# Reading the swaps in a minibinder against ferredoxin

The target is a bacterial ferredoxin.

Target sequence: MSRTVTLAAALTIDIDACIGCEACVEECPEVFTMGPGGLAQVYNPEGADEAKIEEAIDICPVNCIIWEH

Starting binder sequence: SGPSAAERLQAAIAEILQFLFKSIRENPELEEFQELMRKNYLAALRERGKKKLSADDLEDLFEEWERAAERLGVERAREIVREARRRLREAKRQ

Folding the sequences together gives this model.
Amino acid sequence: MSRTVTLAAALTIDIDACIGCEACVEECPEVFTMGPGGLAQVYNPEGADEAKIEEAIDICPVNCIIWEH
Amino acid sequence: SGPSAAERLQAAIAEILQFLFKSIRENPELEEFQELMRKNYLAALRERGKKKLSADDLEDLFEEWERAAERLGVERAREIVREARRRLREAKRQ
């Protein structure tokens, strides 16, 4: 019997691309916070549902918030 | 069927913002100027009632940043912002 195994995607920030604008933190403070160097980081990837996280992803002006496998 | 003109402009904006902020961040003596840019960006979003700034909004903000760099005497930042402005104007023409 064959099952499809889905690997959980990890929510990450490309810090080389992040501009530190805080837009994602304002949109979704339950998941994102400002970290070292004035750059955003993911502190609680399960702090909001996927739809709200996608809204924060969409607001990022440099598209630095990504789901990685 | 490739990306639309609007999609190309949006991609160029993202690259220009990355260039600008990364270049400033690579100069540790410009930390206060980086903080100024960050706060001004957020304030502009709130003032204009937007989730994302347009190319025209960014042109206004970049001009403000270049003038601020000139007033503060931070020549390296002024040069970086001027290059970002040049790239934004070129992207808008395409």
């Amino acid at each position: 019997m064959s099952r499809t195994v889905t690997l959980a995607a990890a929510l990450t920030i490309d810090i080389d691309a992040c501009i530190g604008c805080e837009a994602c933190v304002e949109e979704c403070p339950e998941v994102f916070t400002m970290g070292p160097g004035g750059l955003a980081q993911v502190y609680n990837p399960e702090g909001a549902d996927e739809a709200k996280i996608e809204e924060a992803i969409d607001i990022c002006p440099v598209n630095c918030i990504i789901w990685e496998h | 069927s490739g990306p639309s003109a609007a999609e190309r402009l949006q991609a160029a904006i993202a690259e220009i913002l990355q260039f600008l902020f990364k270049s400033i961040r690579e100069n540790p003596e410009l930390e206060e100027f980086q903080e100024l840019m960050r706060k001004n960006y957020l304030a502009a979003l709130r003032e204009r009632g937007k989730k994302k700034l347009s190319a025209d909004d960014l042109e206004d903000l970049f001009e403000e940043w270049e003038r601020a760099a000139e007033r503060l005497g931070v020549e390296r930042a002024r040069e970086i912002v001027r290059e970002a402005r040049r790239r934004l104007r070129e992207a808008k023409r395409q």

Every statement about binding here comes from a computed assessment of a predicted structure, and neither structures nor outcomes are measured.

## F21G

What happens when F21, in the binder's first helix, gives up its whole side chain to become glycine?

Result: The candidate is predicted to bind more weakly than the starting design, which stays the current lead. The F21 ring rests against target I19, whereas with glycine the binder has no reliable placement. Losing a hydrophobic contact is a plausible cause, and glycine may also loosen the helix.

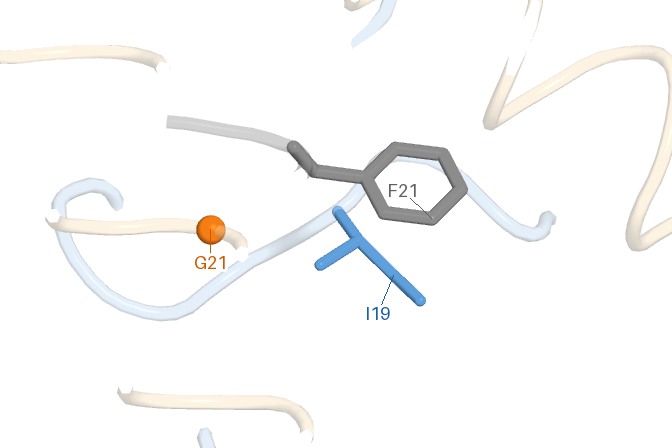
F21G beside target I19, with the old side chain in gray, the new one in orange and the target's residues in blue. In every panel, a dashed line is a polar contact in that particular model; the text goes by what most predictions agree on, which may be fewer bonds.

## R46K

Does it matter whether arginine or lysine supplies the positive charge at position 46, in the binder's second helix?

Result: The candidate ranks about level with the current lead, and R46 stays. Arginine forms a salt bridge with target E26, while lysine only grazes that residue. This particular ion pair therefore seems to contribute little.

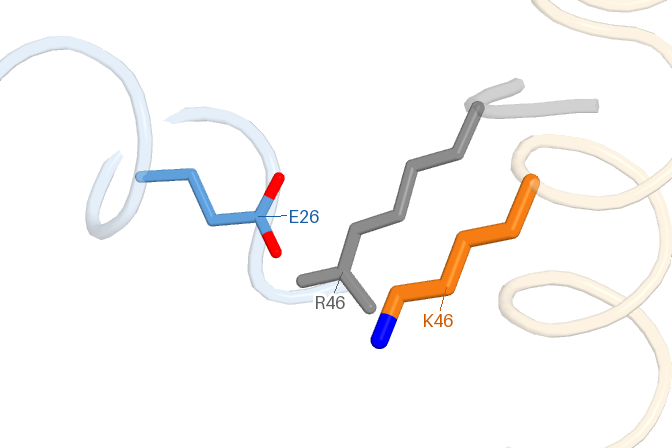
R46K beside target E26.

## A11E

What does a negative charge do in place of the small A11 in the binder's first helix?

Result: Predicted binding is essentially unchanged, and the swap is dropped. Neither alanine nor glutamate touches the target consistently. Elsewhere, binder R38 loses its packing and salt bridge with target E22, at no apparent net cost.

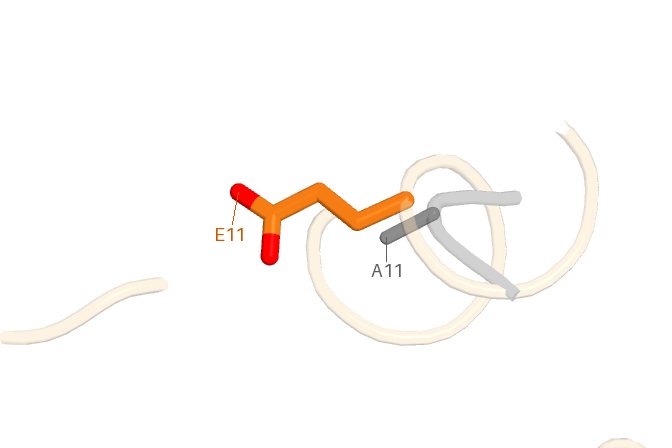
A11E, with no target residue near enough to draw.

## F21Y

How does the binder fare when the ring at its position 21 gains a hydroxyl?

Result: The candidate is predicted to bind more tightly and becomes the current lead. Tyrosine lies against target I19 as phenylalanine does, while binder R38 loses its contacts with target C21 and E22, including the salt bridge. A ring with a polar tip may suit a partly exposed site, but no new hydrogen bond appears to explain the gain.

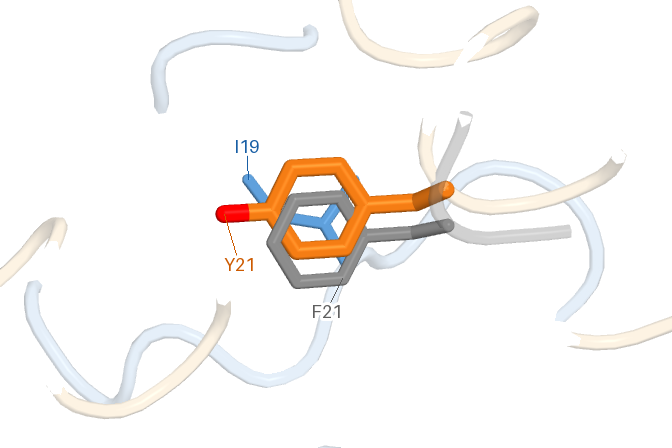
F21Y beside target I19.

## Q18A

What follows from trimming Q18, in the binder's first helix, to alanine?

Result: This candidate scores far below the current lead, so Q18 stays. Glutamine lies against target A17 and V62 and forms a hydrogen bond with the V62 backbone. Alanine has neither that reach nor an amide, and the modelled complex becomes uncertain. Q18 probably helps fix the helix in place by combining packing with a directional bond.

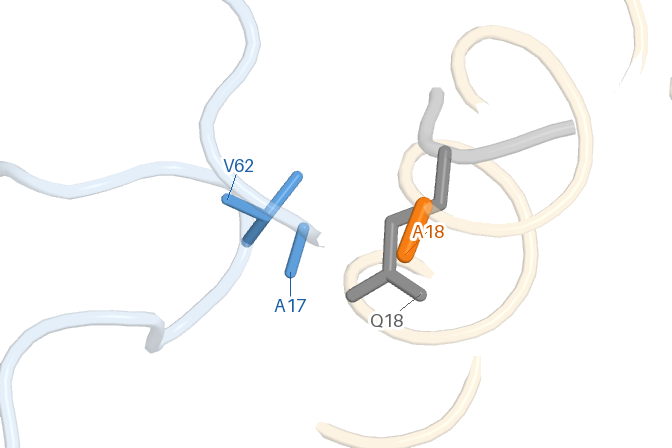
Q18A beside target A17 and V62.

## Y21E+R25Y+K51A

What if the binder's first helix takes an acid at 21 and a ring at 25, while its loop residue K51 becomes alanine?

Result: The combination is a far poorer predicted binder and is set aside. In the current lead, Y21 meets target I19, R25 hydrogen bonds to the backbone of target D16, and K51 leans on target I59. The candidate has no dependable docked arrangement. All three swaps make the binder more negative, which may suit this acidic target badly, but none can be blamed individually.

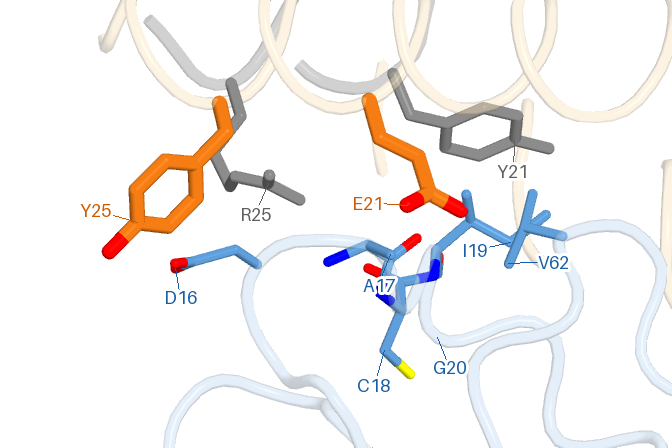
Y21E and R25Y, with the candidate laid onto the earlier design's pose, near target D16, A17, C18, I19, G20 and V62.

## W65Y

What comes of a smaller aromatic side chain at position 65, in the binder's third helix?

Result: The swap is predicted to boost binding and joins F21Y in the current lead. Neither tryptophan nor tyrosine is in regular contact with the target, so the contacts do not explain the gain. An effect on how the binder's helices fit together is one possibility.

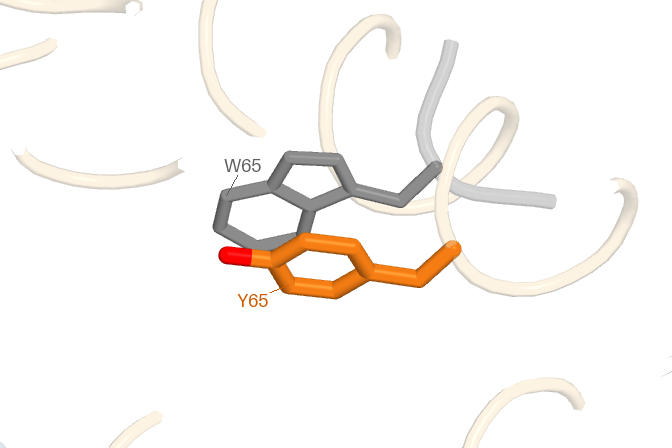
W65Y, with no target residue close enough to show.

## Y21F+Y41K+K52T

How does the binder respond when Y21 loses its hydroxyl, Y41 in the second helix becomes lysine, and loop residue K52 becomes threonine?

Result: The candidate ranks far lower, and the current lead stands. Before the swaps, Y21 touches target I19, Y41 covers target I19, C21 and P61, and K52 hydrogen bonds to the backbone of target D58. Afterward, the binder cannot be placed with confidence. Putting a charge where a ring covers a nonpolar patch looks costly, although the other two swaps may share the responsibility.

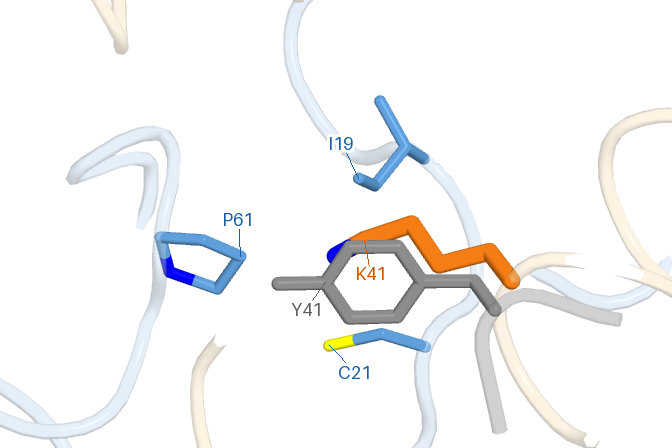
Y41K beside target I19, C21 and P61.

## A68L

What does the larger, more hydrophobic leucine do in place of A68 in the binder's third helix?

Result: It is predicted to diminish binding, so alanine is kept. Neither residue makes a lasting contact with the target. The interface offers no direct explanation, and the cause may lie within the binder's own fold.

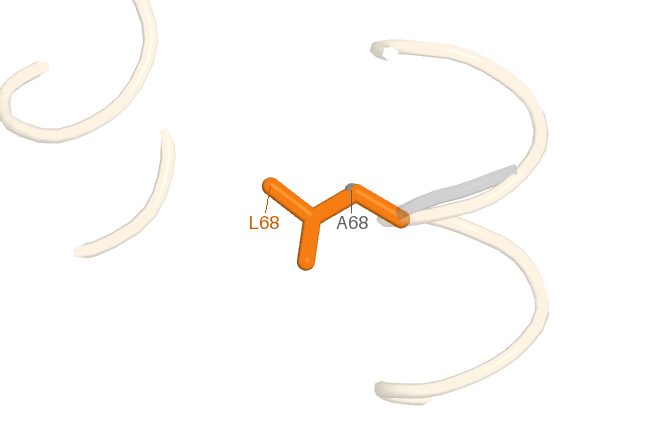
A68L, with the old binder laid onto the new pose and no target residue near enough to draw.

## L17I

What changes when L17, in the binder's first helix, becomes its isomer isoleucine?

Result: The candidate is a poorer predicted binder, and L17 remains. Leucine sits against target P61 and V62. Isoleucine keeps V62 but trades P61 for target I19, and binder A14 loses its own contact with V62. Branching closer to the backbone probably alters the fit, suggesting that shape matters here as well as hydrophobicity.

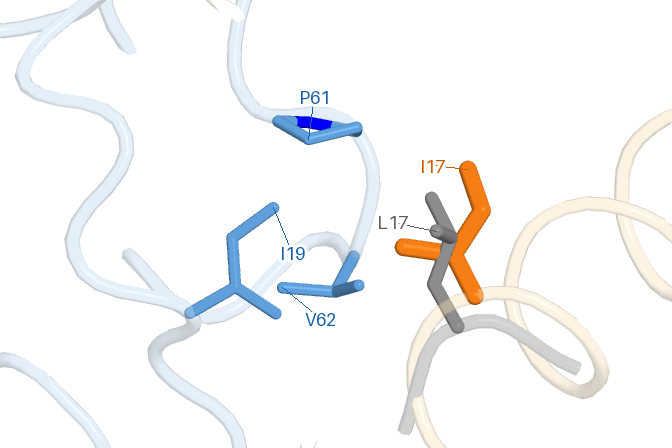
L17I beside target I19, P61 and V62.

## Y21F+A44S+V74Y

Where does the binder rank with phenylalanine back at 21, serine at 44 in the second helix and tyrosine at loop position 74?

Result: It ranks lower than the current lead, and the set is dropped. F21 preserves the contact with target I19, positions 44 and 74 have no consistent target partner before or after, and binder L42 gains a contact with target C21. Undoing the favorable F21Y swap could account for the decline, but this candidate does not isolate it.

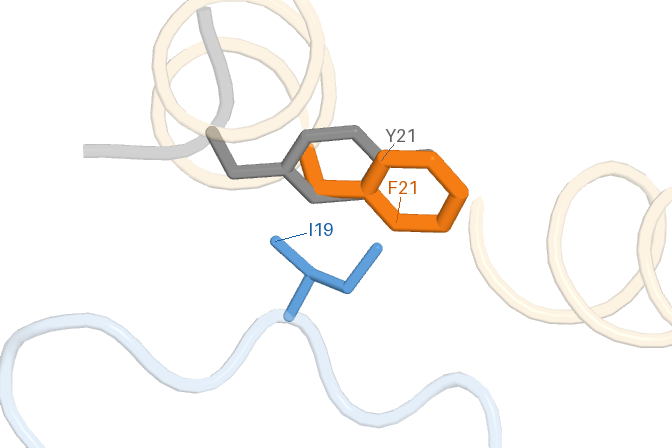
Y21F beside target I19.

## K52V

What is the effect of a short, branched valine in place of the binder's loop residue K52?

Result: The candidate is predicted to bind more weakly, so lysine stays. K52 donates a hydrogen bond to the backbone of target D58, whereas valine rests against target I59. The nonpolar contact apparently fails to make up for lysine's reach, hydrogen bond or positive charge beside this acidic stretch.

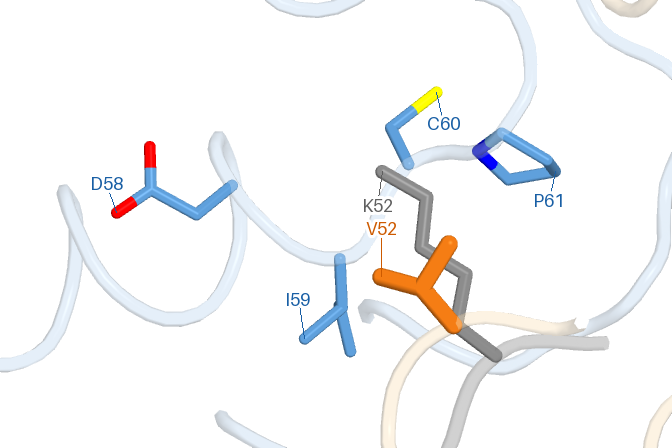
K52V beside target D58, I59, C60 and P61.

## Q34W

What happens when Q34, in the binder's second helix, becomes a bulky tryptophan?

Result: The candidate scores far above the current lead and replaces it, carrying F21Y and W65Y along. Glutamine has no regular partner on the target, but tryptophan reaches target G37, G38 and L39. Glycines leave the backbone accessible to a flat ring, and leucine offers a hydrophobic neighbor, so this added surface is the likely source of the gain. Binder R38 also picks up a hydrogen bond to the backbone of target G20 and regains its salt bridge with target E22.

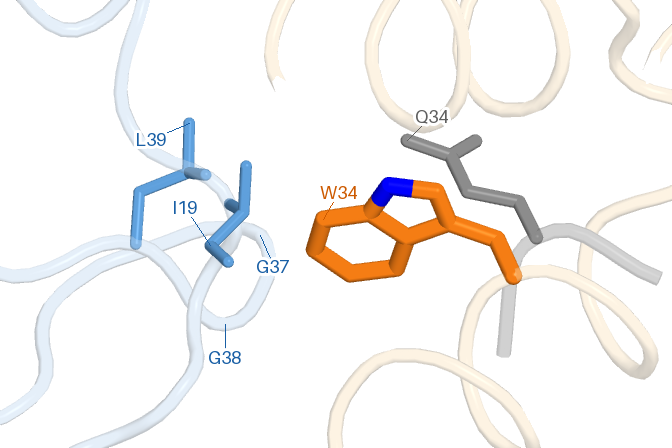
Q34W beside target I19, G37, G38 and L39.

## A68N

How does a polar asparagine fare at position 68 of the binder's third helix?

Result: The candidate scores about the same as the current lead, and A68 is retained. Like alanine, asparagine makes no consistent contact with the target. The earlier loss with leucine thus seems unlikely to reflect a strict need for a tiny residue, though the two swaps are made on different leads.

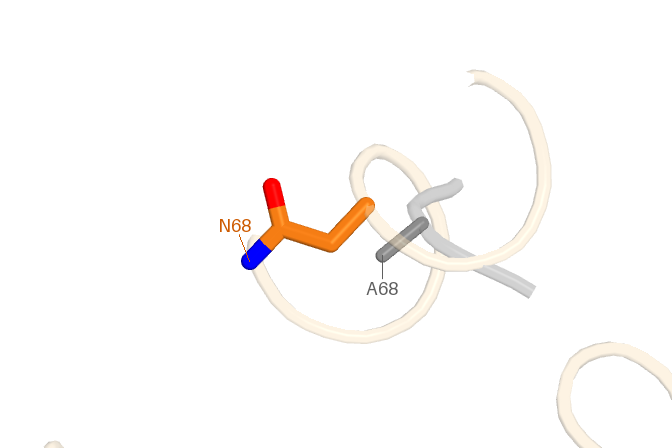
A68N, with no target residue close enough to appear.

## A14I+R25M+Y41M

What do isoleucine at 14 and methionine at 25 in the binder's first helix do together with methionine at 41 in its second?

Result: They are predicted to diminish binding greatly, and none is kept. Like alanine, I14 touches target V62. R25 only brushes target I15 and L39, and M25 brushes L39 alone. M41 keeps tyrosine's contacts with target I19 and C21 but misses P61.

The changes spread. Binder Q18 loses its hydrogen bond to the target V62 backbone, binder R38 its contact with target G38, and binder K51 its salt bridge with target E27. In exchange, binder K22 bonds to the target C18 backbone, binder L45 meets target P61, and binder K50 pairs with target E27. These replacements seem not to compensate, and no single swap can be assigned the loss.

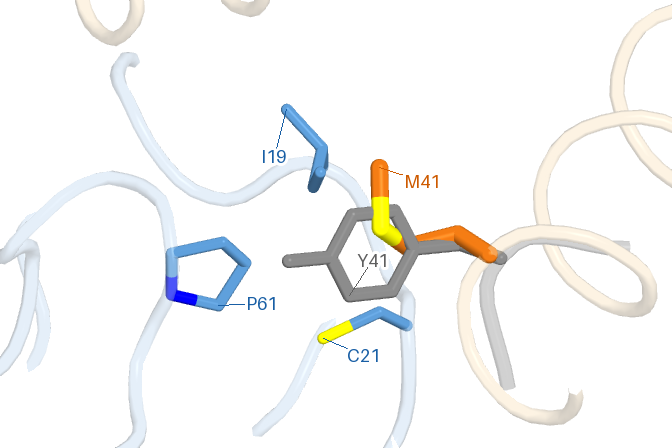
Y41M beside target I19, C21 and P61.

## A44S+L45A+V74L

What comes of serine at 44 and alanine at 45 in the binder's second helix, along with leucine at loop position 74?

Result: The candidate is a better predicted binder, and all three swaps enter the current lead. L45 only skims target A23, and A45 has no persistent target contact, nor do positions 44 and 74 in either form. Binder L42 now settles against target A23, while binder R38 leaves target G38. A smaller residue at 45 may make room for L42, but the credit cannot be divided, and A44S also appears in a candidate that ranks lower.

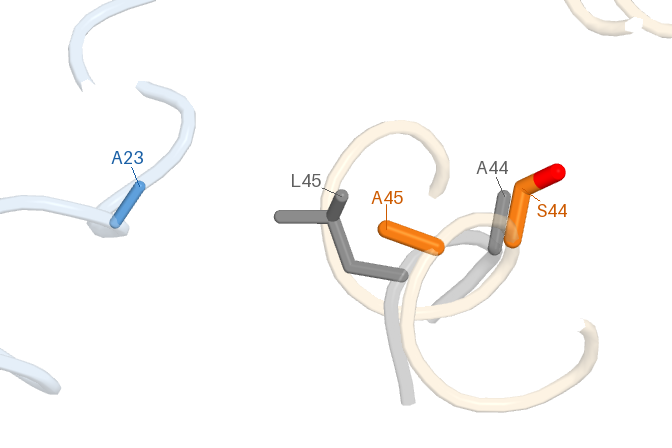
L45A and A44S near target A23.

## F21Y+Q34W+A44S+L45A+W65Y+V74L

The best design overall carries these swaps and is predicted to bind far more tightly than the start, with a confidently modelled interface.

Final binder sequence: SGPSAAERLQAAIAEILQFLYKSIRENPELEEFWELMRKNYLASARERGKKKLSADDLEDLFEEYERAAERLGLERAREIVREARRRLREAKRQ

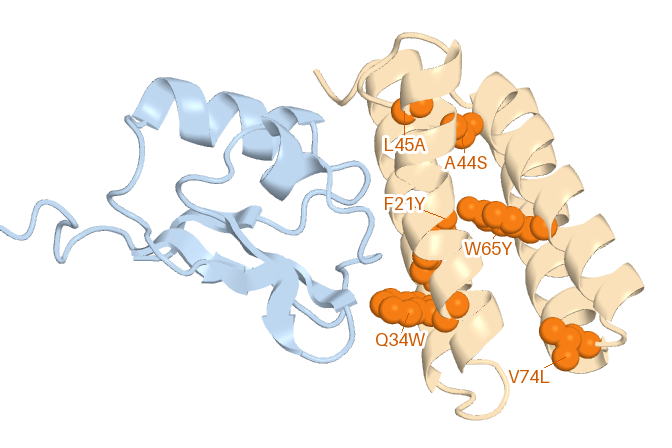
The whole final complex, with the target in pale blue, the binder in pale orange and the side chains that differ from the start as orange spheres.

So what does this ferredoxin want from a binder? The predictions favor close packing over its loops. On the binder's first helix, that means A14 and L17 against target V62, a glutamine at 18 that bonds to the V62 backbone, and a ring at 21, preferably tyrosine, against target I19. On the second helix, they favor tryptophan at 34 across target G37, G38 and L39. Tyrosine at 41, over target I19, C21 and P61, also looks worth keeping, though it is only ever replaced alongside other swaps.

Long, positively charged side chains surround this packing. Binder R25, R38 and K52 bond to the target backbone at C18, G20 and D58, respectively, and binder R38, R46 and K51 pair with target E22, E26 and E27. Lysine at 52 is preferred over valine, while the salt bridges to E22 and E26 each appear dispensable.

The predictions argue against stripping the side chains at binder positions 18 and 21, using isoleucine at 17 or leucine at 68, and combining swaps that replace the interface rings with charged or flexible residues. Positions away from the target also deserve attention, as the predicted gain from W65Y shows.